Student: The surface to be covered is mostly strands, on an archaeal DUF3168 domain-containing protein, and the binder is a nanobody. Here are the two starting sequences, each numbered straight along its chain, not by an antibody scheme.

Target, DUF3168 domain-containing protein: MGFYEVYKGFFEAFKTKMEEIEALKQVVLGERFKLAKLPLAIINPTETMISQEHIGSKLRLTVSFDVILVIRETEPEDWFENILTVMASVVDKVLQDRTVNEKCKDIIPVRFMPGEVRFADKMYYGGLIEFRALIFYSP

Binder, starting nanobody: QVQLQESGGGLVQAGGSLRLSCAASGNTGSISGLGWYRQAPGKEREFVAAIYRNGVEVYADSVKGRFTISRDNAKNTVYLQMNSLKPEDTAVYYCASASQDYWGQGTQVTVSS

Backbone model:
């Protein structure tokens, strides 16, 4: 199995996991999308670090990516707990199966940042969760 | 390799505005987004805002409604417009890639009361 199939297989499995979250109405992977339904999760790969302990070892892929959550258009007060609940459900779902359907060795959330998201000239409540996944790869 | 260079920091009175710039050079096609972080004396570095290649902007709750991030793709430059500044915004502001693997050297912002 080549590098592309391993890399893509992980993100497709992660997307499928996110689609199982009842609170999310749309999940997108990659850079191009239309906002159709909220709450939306956007999976943005950022970097993959490649290392090995010794020459001849399996390659260690540290796959970093951001999940940007767009939950609702901004309005005053009273729903911050709802934002946290949706964001936490993403973390909880990932931690229920840290192998992401056997596509990685382990995955951890490394940042959990509630906040505001702007897209298409509108402001939304939501935030960002950064994940880091460990994959061992032998070509 | 990506190099990031901040500019636009300075001294401003509370209620004032500043605009920070972050010019990116090198292999900029390899980064999915650019953002701003800040570090006040005695505090940990914190996220401020980021803008991703797909046009999505993310803001920390502490700066909502006051700060705006924007991008000029022709110049490979990201801007942070900071309005309604408070003394609590006093910090060194750093530009960084979304992966946080590339960092600028920082620019000082001081907001006097």
């Amino acid at each position: 199995m080549g590098f592309y199939e391993v890399y893509k297989g992980f993100f497709e499995a992660f997307k499928t996991k996110m689609e199982e979250i009842e609170a999310l109405k749309q999940v997108v992977l990659g850079e191009r999308f239309k906002l159709a339904k909220l709450p939306l999760a956007i999976i943005n790969p950022t970097e993959t670090m490649i290392s090995q302990e010794h020459i001849g070892s399996k390659l260690r892929l540290t796959v970093s990516f951001d999940v940007i959550l767009v939950i609702r258009e901004t309005e005053p007060e009273d729903w911050f707990e709802n934002i946290l609940t949706v964001m936490a459900s993403v973390v909880d779902k990932v931690l229920q199966d840290r192998t992401v359907n056997e596509k990685c060795k382990d995955i951890i959330p490394v940042r959990f940042m509630p906040g505001e998201v702007r897209f298409a000239d509108k402001m939304y409540y939501g935030g960002l969760i950064e994940f880091r996944a460990l994959i061992f790869y032998s070509p | 390799q990506v190099q990031l260079q901040e500019s636009g920091g300075g001294l401003v009175q509370a209620g004032g505005s500043l605009r920070l710039s972050c010019a990116a050079s090198g292999n900029t096609g390899s980064i999915s987004g650019l953002g701003w972080y800040r570090q006040a004396p005695g505090k940990e570095r914190e996220f401020v805002a980021a803008i991703y290649r797909n046009g999505v902007e993310v803001y920390a709750d502490s700066v909502k409604g006051r700060f705006t991030i924007s991008r000029d793709n022709a110049k490979n430059t990201v801007y942070l417009q900071m309005n309604s500044l408070k003394p609590e915004d006093t910090a060194v502001y750093y530009c960084a890639s979304a992966s946080q693997d590339y960092w600028g050297q920082g620019t000082q912002v001081t907001v006097s009361s």

What does that surface offer?

Tutor: A mixture. The target shows acidic residues (Glu47, Asp66, Glu116, Glu130), basic ones (Arg111, Arg118) and greasy ones (Met49, Ile68, Met113, Leu128), with Thr46 and Asn44 among them. The binder's CDR2, roughly Tyr52 to Tyr59, lies across Ile68, Asp66 and Arg118, while its CDR3, Ser97 to Tyr102, sits by Glu47. Structures and binding changes alike are computed, by a model that scores predicted interfaces; nothing here is measured.

Student: Start with Glu57 in the binder's CDR2. Which better describes the E57T variant: a stronger binder than the baseline, or a weaker one?

Tutor: A much weaker one, by prediction, so the starting design remains the baseline. There, Glu57 pairs backbone to backbone with the target's Arg118 and rests its side chain against it. The model finds no trustworthy placement for the variant, so there are no new contacts to compare. A likely reason is charge: threonine has no negative charge to offer an arginine.

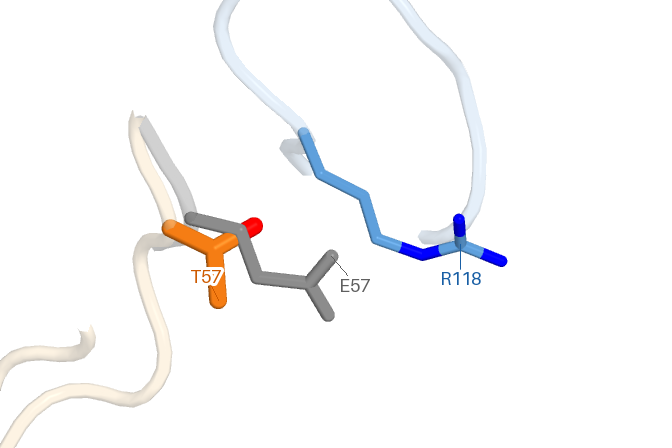
Close-up of E57T beside the target's Arg118, with the old side chain in gray, the new one in orange and the target in blue. Each close-up shows one of several predicted models, with close polar atoms joined by dashes; a bond that most other predictions lack is treated as absent in the text.

Student: Now CDR3. I only have budget for variants that improve binding. Does S99G qualify?

Tutor: It qualifies; predicted binding goes up, and S99G joins the baseline. Ser99 used its side chain to hydrogen-bond and pack against the target's Glu47. Gly99 has no side chain, but its backbone now hydrogen-bonds to Glu47, as does that of Asp101, and Ser97 bonds there too. Val58 also reaches Leu128. Perhaps the smaller residue lets the loop settle closer to Glu47.

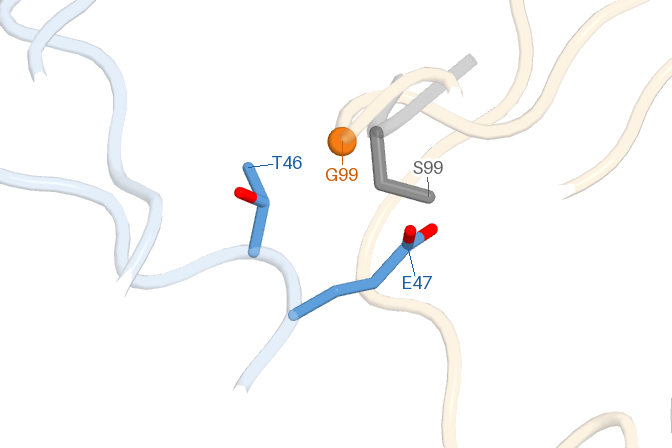
Close-up of S99G in the binder's CDR3, with the target's Thr46 and Glu47.

Student: Good or bad for binding: G55L, in CDR2?

Tutor: Bad, and by a wide margin in the predictions; the baseline stands. Gly55 has only a marginal contact with the target's Arg118, so little is there to lose. With leucine, the model again reaches no pose it trusts. The contacts don't explain the size of the drop, though a bulky, greasy side chain may be hard to fit here.

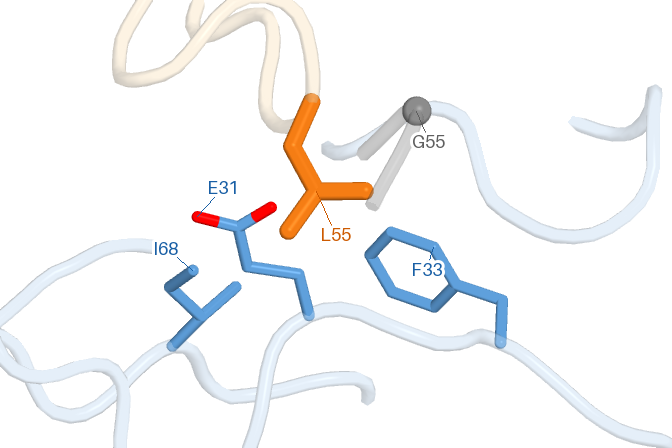
Close-up of G55L, with the target's Glu31, Phe33 and Ile68.

Student: Two changes together next, both at CDR2 tyrosines: Y52K and Y59D. Would that variant outcompete the baseline for the target?

Tutor: No, plausibly it would lose, and the predicted loss is large. The baseline is unchanged. Tyr52 packs on the target's Asn44, Asp66 and Ile68 and hydrogen-bonds to Asp66; Tyr59 pairs its backbone with Glu116 and packs on Met123. No reliable pose emerges for the variant. Both changes trade an aromatic ring for a charged chain, which probably suits the greasy contacts poorly, but the pair can't tell us which one did the harm.

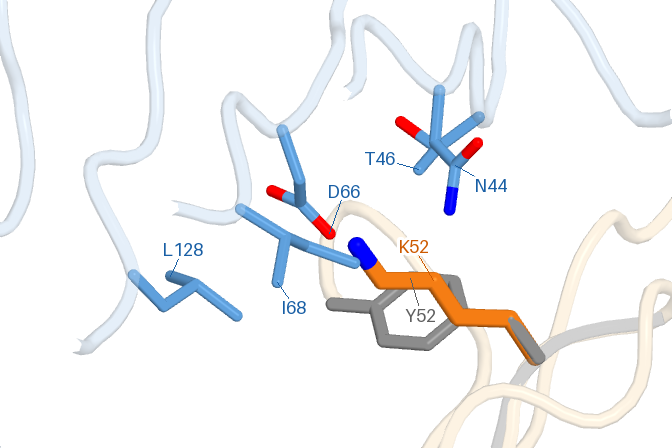
Close-up of Y52K laid onto the earlier design's pose, with the target's Asn44, Thr46, Asp66, Ile68 and Leu128.

Student: Another pair: G55D in CDR2 with D101Y in CDR3. Is the variant a stronger binder than the baseline, or a weaker one?

Tutor: A stronger one, the model predicts, and both changes enter the baseline. Asp101 sat close to the target's Glu47, negative beside negative. Tyr101 keeps the backbone hydrogen bond to Glu47 and the packing on Glu47 and Met49, without that charge. Asp55 makes only slight contact with Arg118 and Phe119. There is a cost: the binder's Arg53 loses its salt bridge with Glu31. Relief of the charge clash is a fair guess at the reason, but the two changes were never separated.

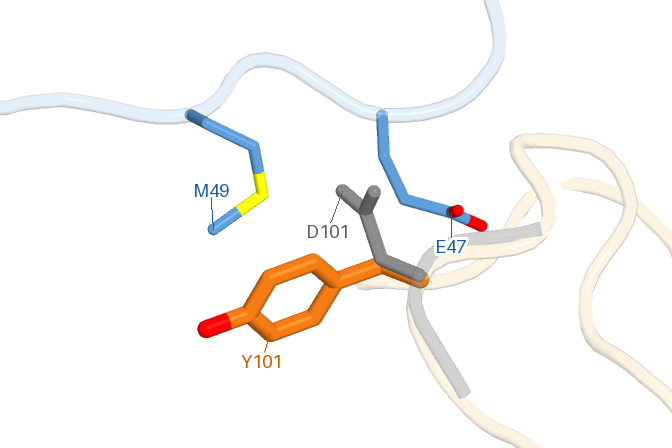
Close-up of D101Y, with the target's Glu47 and Met49.

Student: Back to position 99, now a glycine. If I only pay for improvements, does G99D qualify?

Tutor: It doesn't; predicted binding falls sharply, and the baseline holds. Gly99's backbone hydrogen bond to Glu47 disappears. Asp99 packs on the target's Thr46 and Glu47 but brings a negative charge up to a glutamate. Ser97 and Gln100 lose their hydrogen bonds to Glu47 as well. Repulsion between like charges is the likely cause.

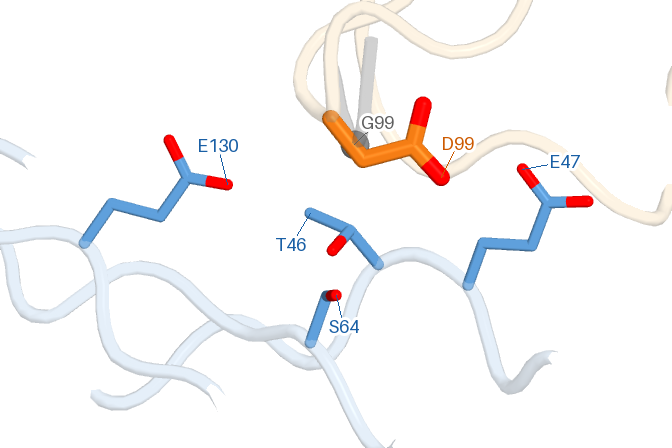
Close-up of G99D, with the target's Thr46, Glu47, Ser64 and Glu130.

Student: Good or bad for binding: D55F combined with Q100Y?

Tutor: Bad, with a large predicted drop, so neither change is kept. Gln100 hydrogen-bonds to the target's Glu130, and its backbone does so to Glu47. Tyr100 packs on Arg111 and Glu130 but has neither bond, and Gly99 loses its own to Glu47. Phe55 still makes only slight contact with Arg118. The bulkier ring at 100 may disturb the loop, though Phe55 could share the blame.

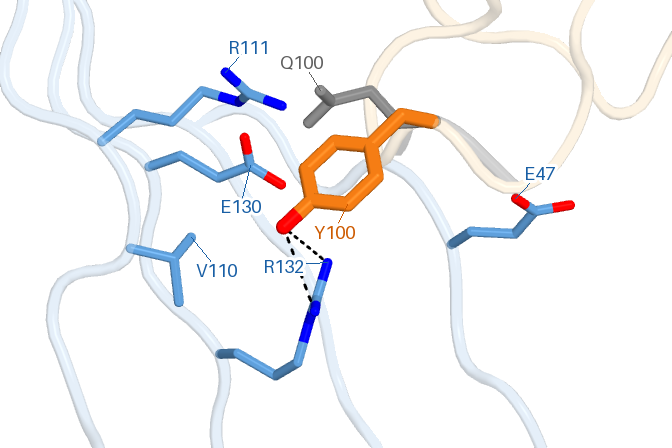
Close-up of Q100Y, with the target's Glu47, Val110, Arg111, Glu130 and Arg132.

Student: Asn54 is in CDR2. Would the N54L variant outcompete the baseline?

Tutor: Plausibly not; it is expected to lose, though less drastically than the last one. The baseline keeps Asn54, which hydrogen-bonds to the target's Asn44. Leu54 packs on Gly30 and Glu31 instead. Elsewhere, Val58 leaves Leu128 and Tyr101 loses its backbone bond to Glu47. Leucine's side chain can't hydrogen-bond, which probably makes it a poor partner for this polar patch.

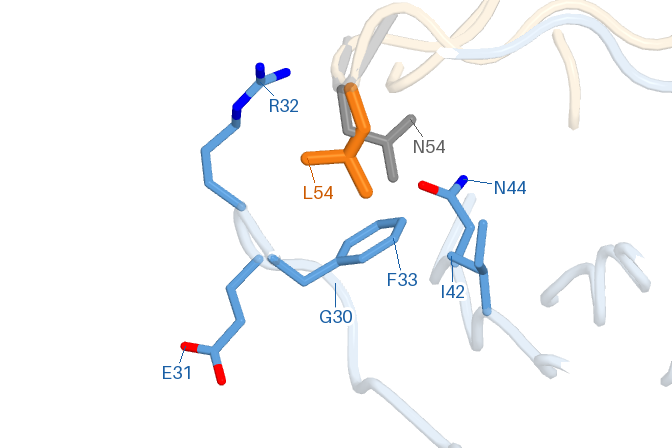
Close-up of N54L, with the target's Gly30, Glu31, Arg32, Phe33, Ile42 and Asn44.

Student: Tyr52 again, alone this time. Is the Y52Q variant stronger or weaker than the baseline?

Tutor: Much weaker, according to the predictions, and the baseline stays put. What's instructive is what survives: Gln52 still hydrogen-bonds to the target's Asp66 and packs on Ile68. It gives up the packing on Asn44 and Asp66. Some new hydrogen bonds even appear in CDR3, from Gln100 to Arg111 and from Tyr101 to Ser64. So the missing piece is probably the broad aromatic ring.

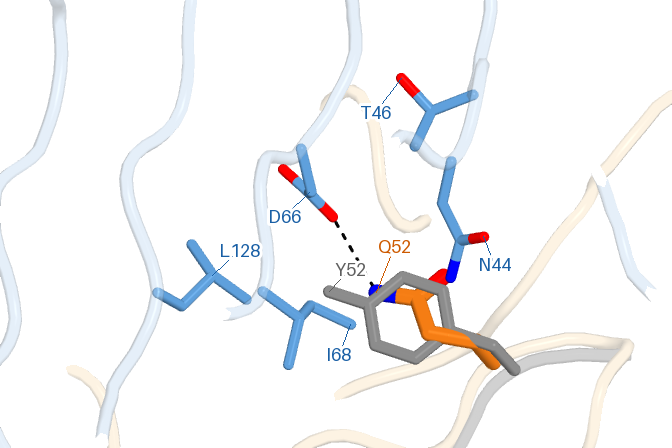
Close-up of Y52Q, with the target's Asn44, Thr46, Asp66, Ile68 and Leu128.

Student: Next, S32D in CDR1 along with E57L in CDR2. Does this pair qualify as an improvement?

Tutor: It doesn't; predicted binding goes down a long way, and the baseline is untouched. Ser32's side chain hydrogen-bonds to the backbone of the target's Pro45, whereas Asp32 makes only faint contact there. Leu57 keeps the backbone pairing and packing with Arg118 but loses the salt bridge that Glu57 makes in the current baseline. Losing that charge pair likely hurts, though the share due to S32D is unknown.

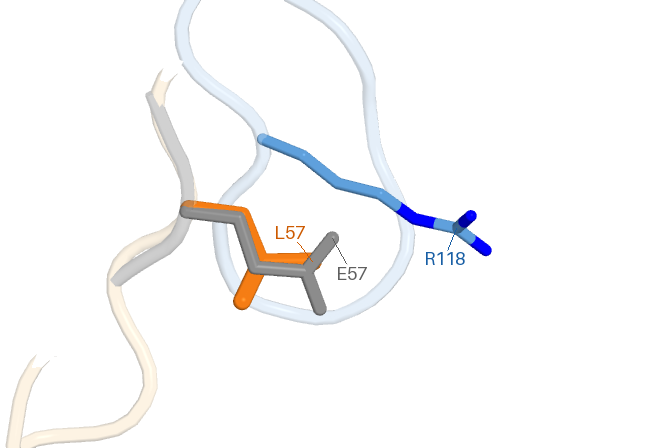
Close-up of E57L, with the target's Arg118.

Student: Suppose position 52 keeps a ring but drops the hydroxyl. Good or bad for binding: Y52F?

Tutor: Bad, by prediction, though the fall is smaller than with glutamine. Tyrosine stays in the baseline. Phe52 packs on the target's Asp66, Ile68 and Leu128, but the hydrogen bond to Asp66 is gone, as is Tyr101's backbone bond to Glu47. The hydroxyl therefore seems to matter as well as the ring.

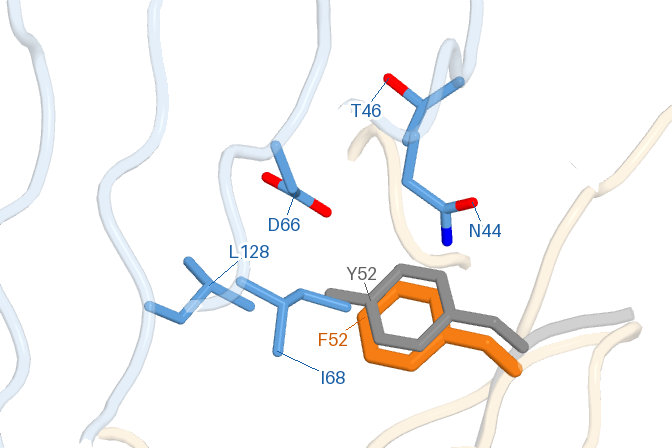
Close-up of Y52F, with the target's Asn44, Thr46, Asp66, Ile68 and Leu128.

Student: What about swapping greasy for greasy in CDR2, V56L with V58M? Would it outcompete the baseline?

Tutor: No, plausibly it would lose; the predicted decline is clear but not among the largest. Both valines remain. Val56 packs on the target's Phe33, Ile68 and Phe119; Leu56 moves to Ile42, Ile68 and Val117. Val58 packs on Ile68 and Leu128; Met58 keeps Leu128 but shifts to Gly115 and Gly127. The longer side chains may fit less neatly, and the pair leaves open which matters more.

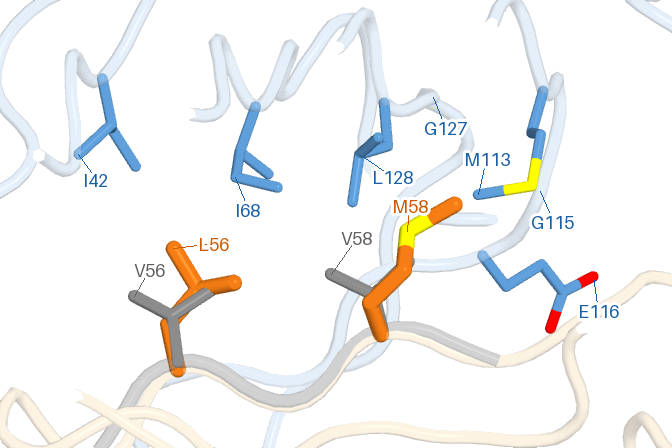
Close-up of V56L and V58M, with the target's Ile42, Ile68, Met113, Gly115, Glu116, Gly127 and Leu128.

Student: Now move the aromatic ring along the loop: Y52A with N54Y. Stronger binder or weaker?

Tutor: Weaker by far, in the model's estimate, and the baseline carries on as before. Tyr54 finds plenty to touch, packing on the target's Val28, Gly30, Phe33 and Ile42 and hydrogen-bonding to the backbone of Gly30 and Glu31. Ala52, however, only grazes Asn44 and Ile68, and the bond to Asp66 is lost. New contacts at 54 apparently don't make up for a missing ring at 52, although the changes came together.

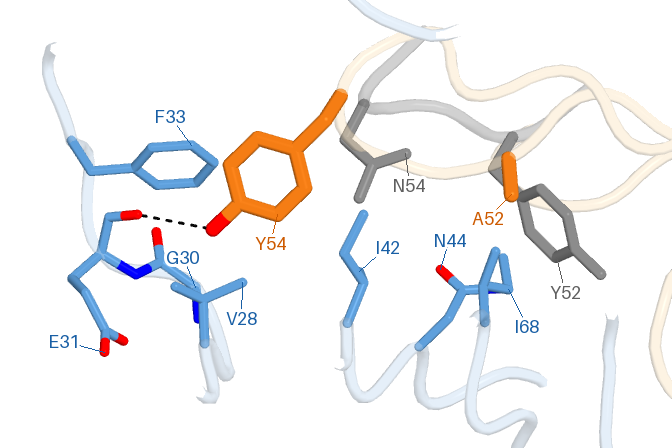
Close-up of Y52A and N54Y, with the target's Val28, Gly30, Glu31, Phe33, Ile42, Asn44 and Ile68.

Student: Ala98 in CDR3 is tiny. Does A98Q earn a place in a budget for improvements only?

Tutor: It doesn't; binding is predicted to drop heavily, and alanine stays in the baseline. Both Ala98 and Gln98 pack on the target's Thr46. The one listed loss is Gln100's backbone hydrogen bond to Glu47, which hardly accounts for so large a fall. Limited room for a longer side chain is a possible reason.

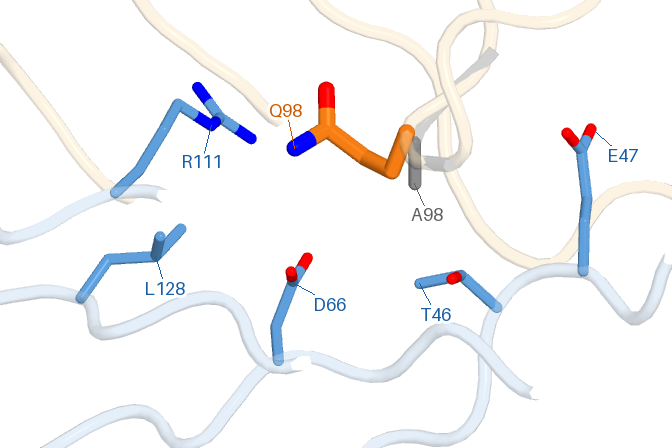
Close-up of A98Q, with the target's Thr46, Glu47, Asp66, Arg111 and Leu128.

Student: Gln100 lies between Arg111 and Glu130. Good or bad for binding: Q100D?

Tutor: Bad, the model expects, by a moderate step, so glutamine is retained. Asp100 does gain a salt bridge with the target's Arg111. But it sits close to Glu130, where Gln100 had a hydrogen bond, and the backbone bonds from positions 99 and 100 to Glu47 vanish. Repulsion from Glu130 probably offsets the attraction to Arg111.

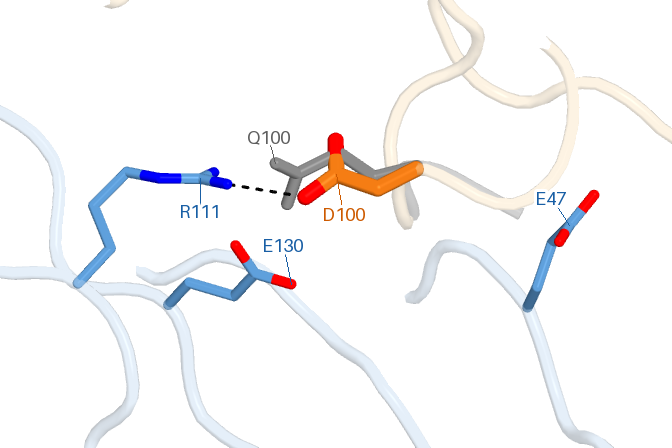
Close-up of Q100D, with the target's Glu47, Arg111 and Glu130.

Student: Position 98 once more, with a ring. Would A98F outcompete the baseline?

Tutor: Plausibly not; a large loss is predicted, and the baseline doesn't change. Phe98 still packs on the target's Thr46, and Gln100 gains a hydrogen bond to Arg111. Against that, Gly99 loses its backbone bond to Glu47 and Tyr59 its packing on Met123. As with glutamine, size is the plausible problem.

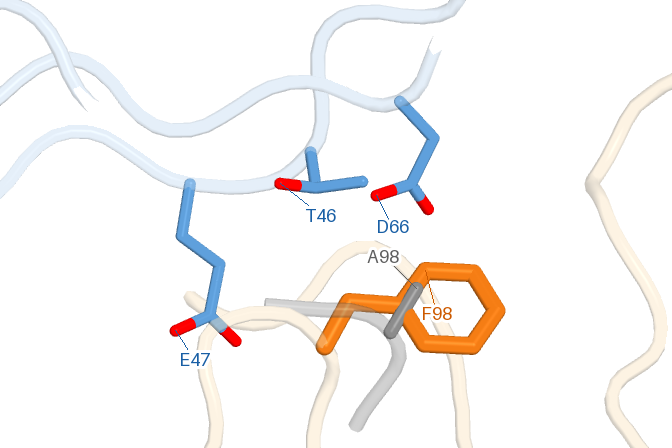
Close-up of A98F, with the target's Thr46, Glu47 and Asp66.

Student: And S32G, in CDR1: a stronger binder than the baseline, or a weaker one?

Tutor: A stronger one, by prediction, and S32G is carried forward. Ser32's side-chain bond to the backbone of Pro45 goes, but Gly32 pairs backbone to backbone with the target's Thr46. Ile31 now packs on Glu47, Ala98's backbone bonds to Glu47, and Tyr101 bonds to Ser64. Val56 does lose Phe33. Without a side chain in the way, the backbone may approach the strand more closely.

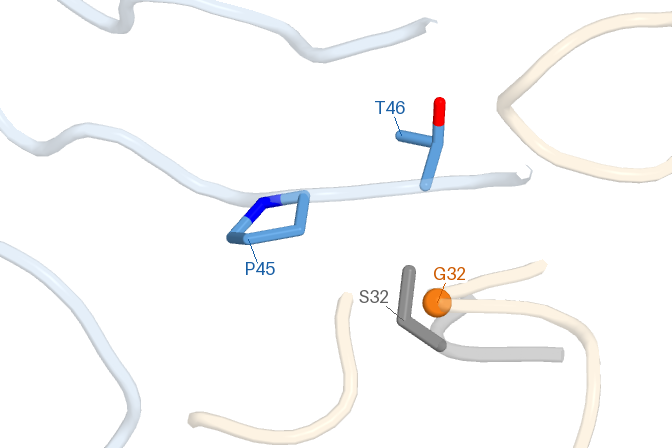
Close-up of S32G, with the target's Pro45 and Thr46.

Student: So which design is best overall, and what does this target want?

Tutor: The best is this last one, carrying S32G, G55D, S99G and D101Y, and it is predicted to bind far better than the start. Whether it really binds is unknown.

Final binder: QVQLQESGGGLVQAGGSLRLSCAASGNTGSIGGLGWYRQAPGKEREFVAAIYRNDVEVYADSVKGRFTISRDNAKNTVYLQMNSLKPEDTAVYYCASAGQYYWGQGTQVTVSS

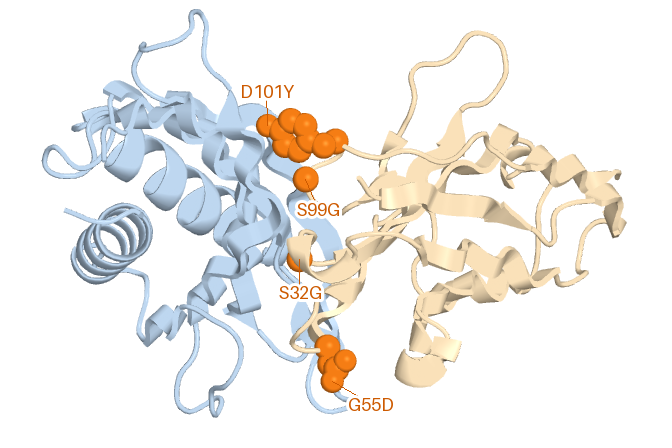
The whole final complex, with the target in pale blue, the binder in pale orange and the side chains that differ from the start as orange spheres.

Tutor: The predictions favor a few clear habits. At position 52, keep a tyrosine: the ring covers Ile68 and the hydroxyl reaches Asp66, and every substitute tried there scores worse. At 57, keep a negative charge for Arg118. At 54, a polar side chain suits Asn44 better than leucine. At 56 and 58, compact valines look preferable to longer greasy chains, though those were only tested together. Near Glu47 and Thr46, favor small residues, glycine at 32 and 99 and alanine at 98, so that the backbone can do the bonding. At 100, glutamine serves Glu130 better than aspartate. Avoid adding negative charge beside Glu47; tyrosine at 101 fits that idea, but it arrived with Asp55, so its own share is unproven. At 55, bulky greasy residues fare badly, though only leucine was tried alone.